Interviewer: The target is the HPr family phosphocarrier protein from Polycladospora coralii: MFIEYPLTLPQGYTRNQILNIAKSATSFPYEIYFVQNDKICNGKSFLGIVAFFLPLKAGDTLVLRFLPHTDQEEINFLKENLFSSTPQSELDHFEQEGLKKTMHAWQHAEETWTPHVRLTAKSFLKS

The starting nanobody, numbered sequentially, is: QVQLVESGGGVVQPGRSLRLSCAASGSISNIYIMGWYRQAPGKQRELVASIFIGVGWTNYADSVKGRFTISRDNSKNTMYLQMNSLKPEDTAVYYCYAKVYIREGGRPVGSEKYWGQGTQVTVSS

The predicted pose of the binder on its target:
Amino acid sequence: MFIEYPLTLPQGYTRNQILNIAKSATSFPYEIYFVQNDKICNGKSFLGIVAFFLPLKAGDTLVLRFLPHTDQEEINFLKENLFSSTPQSELDHFEQEGLKKTMHAWQHAEETWTPHVRLTAKSFLKS
Amino acid sequence: QVQLVESGGGVVQPGRSLRLSCAASGSISNIYIMGWYRQAPGKQRELVASIFIGVGWTNYADSVKGRFTISRDNSKNTMYLQMNSLKPEDTAVYYCYAKVYIREGGRPVGSEKYWGQGTQVTVSS
């Protein structure tokens, strides 16, 4: 059984903001999923996060889905930091190098992606 | 098992400062949140400040924003609460706490909270 928390997005997101969302989600110690209608995004997947968040706008809704041991303090941290319009911090050298490796992996794995994922990833890489 | 030891409490006049310390020991590698709660006589325990380890996200109660600063020294596994511009309303027992996630097969499946014994802070003339 999962804990689900409905959320209305405060804004649409730029490339750098989506990278901060991905950094924040991967730093969360538990499994987290982003759910909209019948789309489910694994919060540990950079490509999944890009495909999920890039088309979203202010006022769009989603559901955060957590394992049952997640409590309100952790949800509050995520709400206040994951979706903030203000970046938590600029990427450091280690984070920039990790991003470069992720983008290279996307480019080399392009043919294994679905058409939708491929178009989204290419748009993100161009931005 | 995690052990937390607070220090730095005391009696001070309004407007003065104190710095609380919390040293963590034991099985500390899975700590992902540390913070401070306080409890005044006759009141429920309330969050004062907390920090998410790694990314460094901080959270503060509205009543202490701008006056209190939480920080962590990774080399000593020690967390600090710098309390400036203290008011009589800040009088309470301050408890350090830590959240530790539990792993099965390398995956987090739960968490536990650990508490210190508390340190008294008294702000009075």

Designer: All structures and outcomes here are computed, with each effect inferred by comparing predicted interfaces rather than by measurement.

Interviewer: If p.Tyr32Arg is adopted in the binder's CDR1, is it worth keeping?

Designer: No, predicted binding declines. Tyr32 packs against and hydrogen-bonds to target Glu74. Arginine could in principle pair with that acid, but the mutant has no reliable pose, so the cause is unclear.

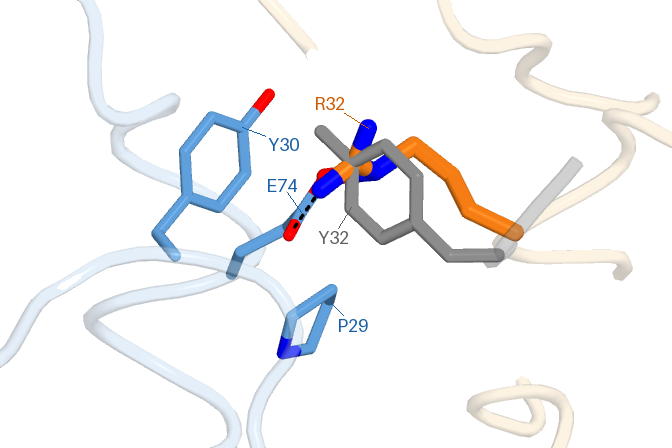
Close-up of p.Tyr32Arg with target Pro29, Tyr30 and Glu74, showing the old side chain in gray, the new in orange and the target in blue. These views use one predicted model apiece and draw its polar contacts as dashes; the discussion ignores those that don't recur across predictions.

Interviewer: Is the CDR3 mutant with p.Lys99Thr and p.Val109Gln predicted to be stronger or weaker?

Designer: Much weaker, with no dependable pose. Binder Lys99 forms salt bridges with target Asp71 and Glu73, while Val109 only grazes target His69. Losing the positive charge is the likelier cause, though neither mutation is isolated.

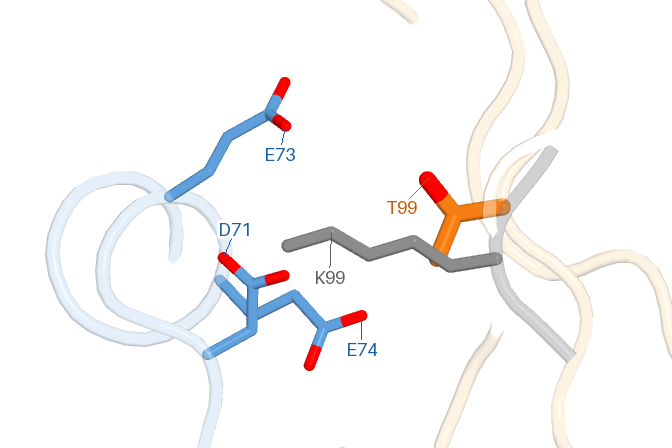
Close-up of p.Lys99Thr with target Asp71, Glu73 and Glu74.

Interviewer: Would p.Tyr101Pro with p.Pro108Asn, also in CDR3, disrupt binding?

Designer: No, they enhance predicted binding, and this becomes the working design. Both original residues rest on target Pro29 and Tyr30. Pro101 gives up that contact, but Asn108 keeps it and hydrogen-bonds to the Pro29 backbone, which proline cannot do. Binder Gly110 gains a backbone hydrogen bond to target Tyr30. The new bonds may explain the pair's gain.

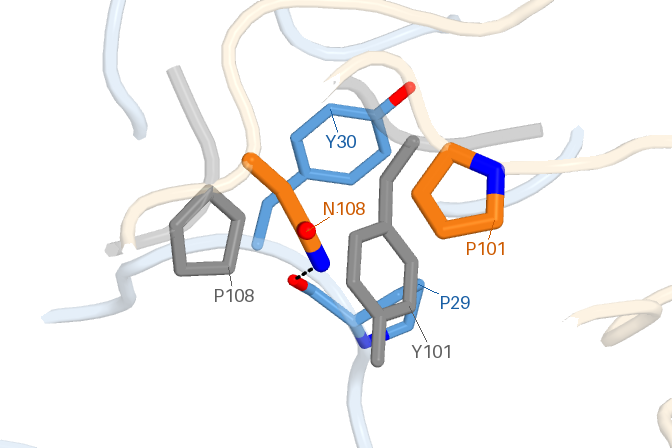
Close-up of p.Pro108Asn and p.Tyr101Pro with target Pro29 and Tyr30.

Interviewer: What is your verdict on p.Tyr97Thr: help, hindrance or neither?

Designer: A predicted hindrance. Tyr97, at the base of CDR3, lies against target Glu73 and hydrogen-bonds to it. Threonine also has a hydroxyl but seems too short to reach. A new salt bridge from binder Lys113 to Glu73 apparently fails to compensate.

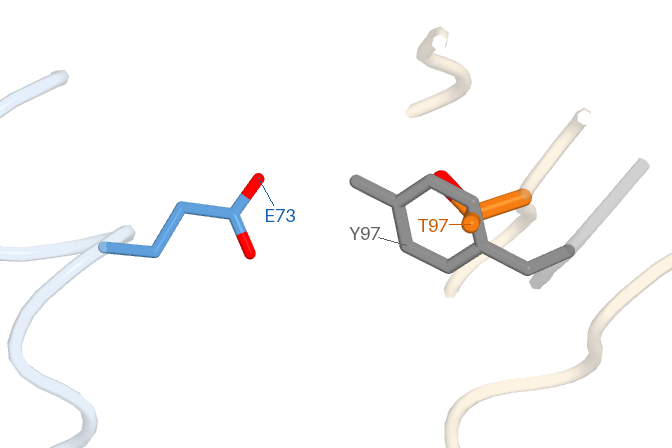
Close-up of p.Tyr97Thr with target Glu73.

Interviewer: Does the CDR2 mutant with p.Ser50Pro and p.Phe52Ser bind more tightly than the working design?

Designer: No, far less tightly in the prediction, and its pose is uncertain. The pair removes Ser50's hydrogen bond to target Glu73 and the ring of Phe52, which sits against target Pro29 and Phe77. Proline may also distort the strand.

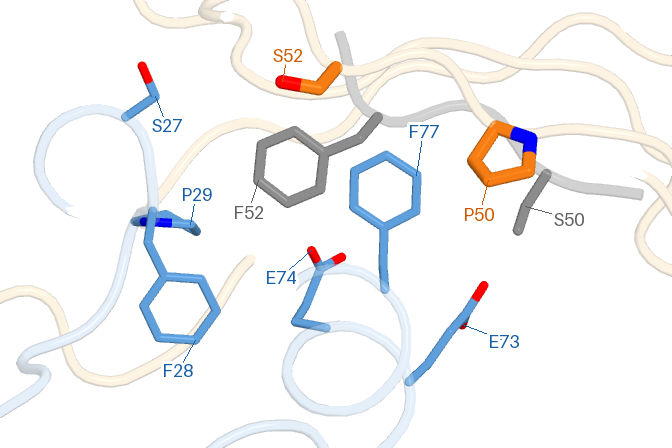
Close-up of p.Phe52Ser and p.Ser50Pro with target Pro29, Glu73 and Phe77.

Interviewer: Would p.Tyr32Arg be worth adopting in the current working design?

Designer: Yes, this time predicted binding improves, and it is carried forward. Arg32 keeps tyrosine's packing on target Pro29 and Glu74 but loses its hydrogen bonds to Tyr30 and Glu74. Binder Ser111 gains a hydrogen bond to target Asp71, and binder Phe52 reaches Glu74, while salt bridges from binder Lys99 to Glu74 and Arg107 to target Glu31 disappear. These trades don't clearly explain the gain, but the reversal suggests that the effect depends on the altered CDR3.

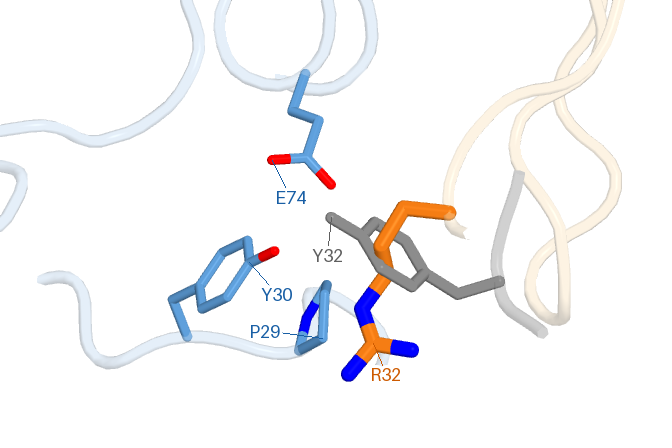
Close-up of p.Tyr32Arg with target Pro29, Tyr30 and Glu74.

Interviewer: Which describes p.Tyr97Ser with p.Lys99His better, a stronger binder or a weaker one?

Designer: A far weaker one is expected, and no convincing pose emerges. Serine probably cannot reach target Glu73, and the shorter, mostly neutral histidine is a poor substitute for lysine's salt bridges to target Asp71 and Glu73.

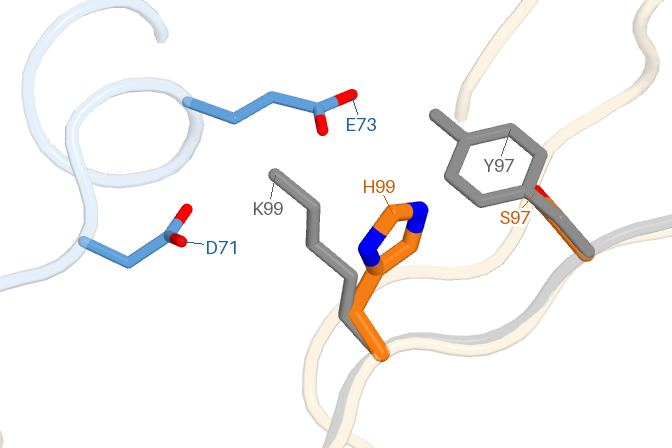
Close-up of p.Lys99His and p.Tyr97Ser, laid onto the earlier pose, with target Asp71 and Glu73.

Interviewer: Would combining p.Ser50Glu, p.Asn108Phe, p.Val109Ile and p.Ser111Arg disrupt binding?

Designer: Yes, predicted binding is badly disrupted, leaving no trustworthy pose. Binder Ser50 and Ser111 hydrogen-bond to target Glu73 and Asp71 respectively, whereas Asn108 and Val109 only brush the target in this working design. Glutamate beside Glu73 could be repelled, and the bulkier residues may crowd the site, but blame cannot be assigned.

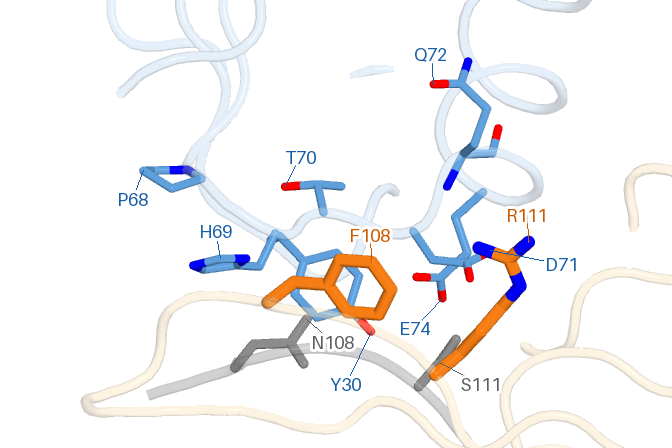
Close-up of p.Asn108Phe and p.Ser111Arg, laid onto the earlier pose, with target Tyr30, His69 and Asp71.

Interviewer: Do p.Phe52Leu, p.Val55Ala, p.Val100Thr and p.Gly110Lys together help or hinder?

Designer: They help in the prediction, and all four join the working design. In CDR2, Leu52 keeps only target Phe77 among phenylalanine's partners, Ala55 lets go of target Ser27, and Trp57 leaves target Ser24 and Leu78. In CDR3, position 100 still makes no steady contact, but Lys110 settles against target His69, Pro101 against Tyr30 and Arg107 against Glu31. Binder Arg32 now forms a salt bridge with target Glu74. The grip seems to shift toward the target's loops, though no single mutation can be credited.

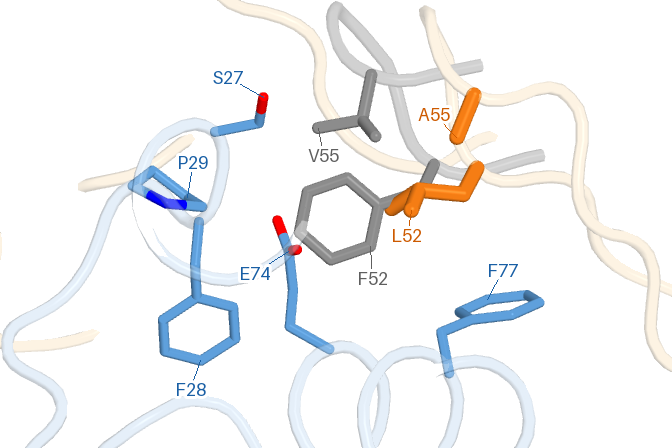
Close-up of p.Phe52Leu and p.Val55Ala with target Ser27, Pro29 and Phe77.

Interviewer: Does p.Trp57Tyr in CDR2 make binding tighter?

Designer: No, it is predicted to be about as tight, so tryptophan stays. Both rings lie against target Phe77 and Asn81, suggesting that the smaller aromatic covers this helical patch adequately.

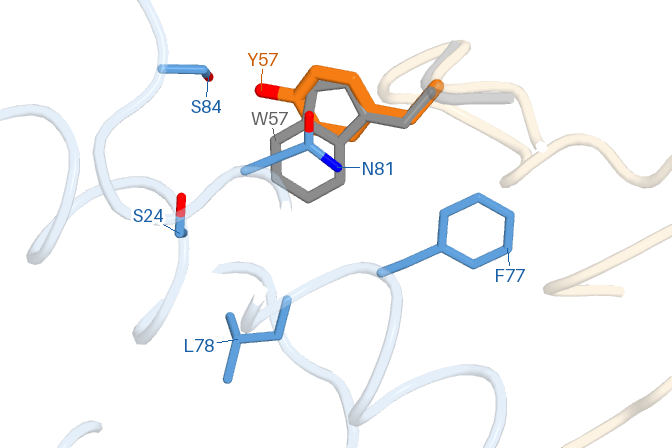
Close-up of p.Trp57Tyr with target Phe77 and Asn81.

Interviewer: If p.Arg32Trp, p.Ile33Val, p.Ser50Phe and p.Asn59Asp are adopted, are they worth keeping?

Designer: No, predicted binding falls sharply and the pose is unresolved. The binder gives up the groups that bond Arg32 to target Glu74 and Ser50 to target Glu73. Ile33, which touches both acids and target Phe77, shrinks, and Asn59 becomes charged beside that ring. Any of these could contribute.

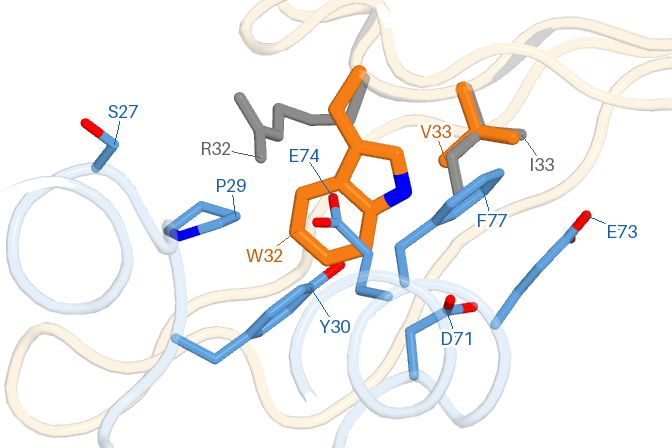
Close-up of p.Arg32Trp and p.Ile33Val, laid onto the earlier pose, with target Glu73, Glu74 and Phe77.

Interviewer: Is the p.Ser50Thr mutant a stronger or a weaker binder?

Designer: Weaker, as modelled. Threonine touches target Phe77 but loses serine's hydrogen bond to target Glu73. Its extra methyl may turn the hydroxyl away, and the added packing apparently does not make up for it.

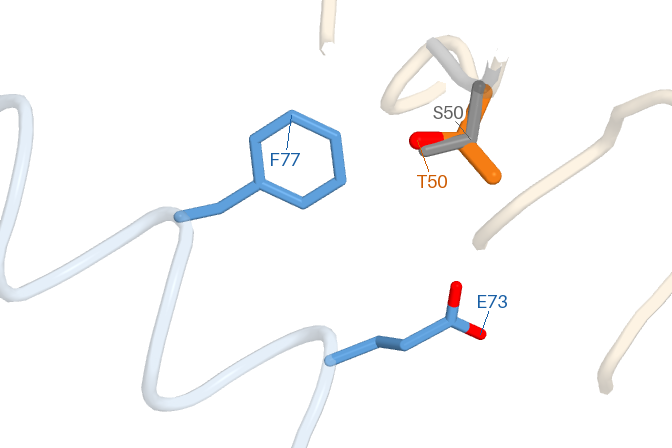
Close-up of p.Ser50Thr with target Glu73 and Phe77.

Interviewer: Would p.Asn108Leu disrupt binding?

Designer: Yes, severely, according to the prediction. In the working design, binder Asn108 again packs on target Pro29 and Tyr30 and hydrogen-bonds to the Pro29 backbone. Leucine, similar in size, preserves the packing but cannot make the bond, which suggests that the amide is what matters.

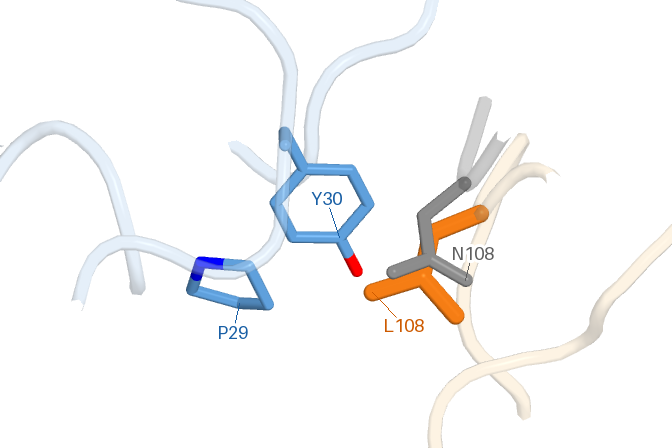
Close-up of p.Asn108Leu with target Pro29 and Tyr30.

Interviewer: What is your verdict on p.Thr58Gln, p.Tyr97Phe, p.Pro101Asp and p.Ser111Asp together?

Designer: A large predicted hindrance, without a credible pose. Binder Thr58 only skims target Phe77, but Phe97 lacks the hydroxyl that bonds to target Glu73. Aspartates replace Pro101, which rests on target Tyr30, and Ser111, which bonds to target Asp71. Repulsion from this acidic surface is plausible, though not isolated.

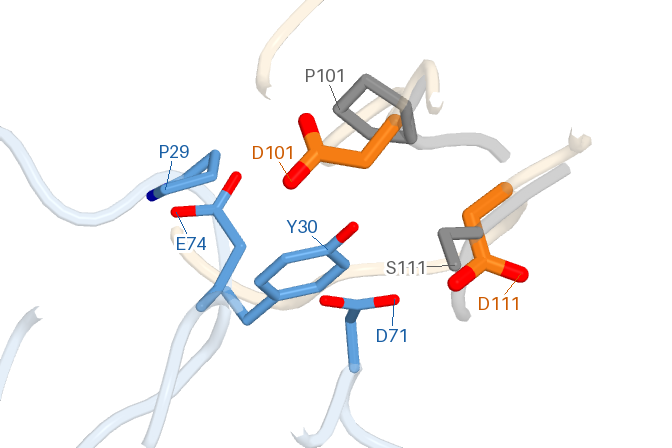
Close-up of p.Ser111Asp and p.Pro101Asp, laid onto the earlier pose, with target Tyr30 and Asp71.

Interviewer: Does the mutant with p.Leu52Ile, p.Thr58Asp, p.Val109Thr and p.Lys110Arg bind more tightly?

Designer: No, it is expected to bind far less tightly, with no settled pose. Binder Leu52 packs on target Phe77 and Lys110 on target His69, while Thr58 and Val109 make only glancing contact. Apart from the added acid, these are mild changes, and the contacts don't explain so large a drop.

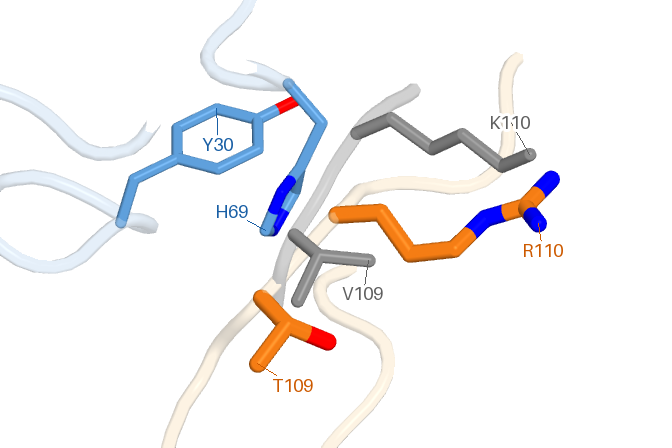
Close-up of p.Val109Thr and p.Lys110Arg with target Tyr30 and His69.

Interviewer: Which design comes out best?

Designer: The one carrying p.Tyr32Arg, p.Phe52Leu, p.Val55Ala, p.Val100Thr, p.Tyr101Pro, p.Pro108Asn and p.Gly110Lys. It is predicted to bind far better than the start, with moderate confidence in its interface.

Its sequence is: QVQLVESGGGVVQPGRSLRLSCAASGSISNIRIMGWYRQAPGKQRELVASILIGAGWTNYADSVKGRFTISRDNSKNTMYLQMNSLKPEDTAVYYCYAKTPIREGGRNVKSEKYWGQGTQVTVSS

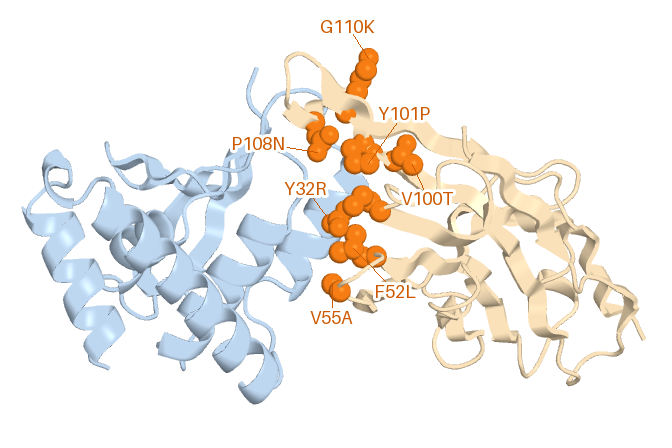
The whole final complex, with the target in pale blue, the binder in pale orange and side chains that differ from the start as orange spheres.

Interviewer: What does this target want from a binder?

Designer: The predictions favor positive charges and well-placed hydroxyls facing the target's acidic cluster. Binder Lys99 pairs with Asp71 and Glu73, Ser50 and Tyr97 bond to Glu73, and Ser111 bonds to Asp71. Arg32 meets Glu74, though it helps only once CDR3 is altered.

Target Phe77 is covered by binder Ile33, Leu52, Asn59 and an aromatic at 57, either tryptophan or tyrosine. At the target's Pro29–Tyr30 loop, the predictions favor binder Asn108, which both packs and bonds to the backbone, with Pro101 alongside and Lys110 against target His69.

They argue against shortening binder position 97, enlarging 50 or making 108 purely hydrophobic. Less certainly, because those mutations come in groups, they disfavor removing the charge at 99 or adding acids near this already acidic site.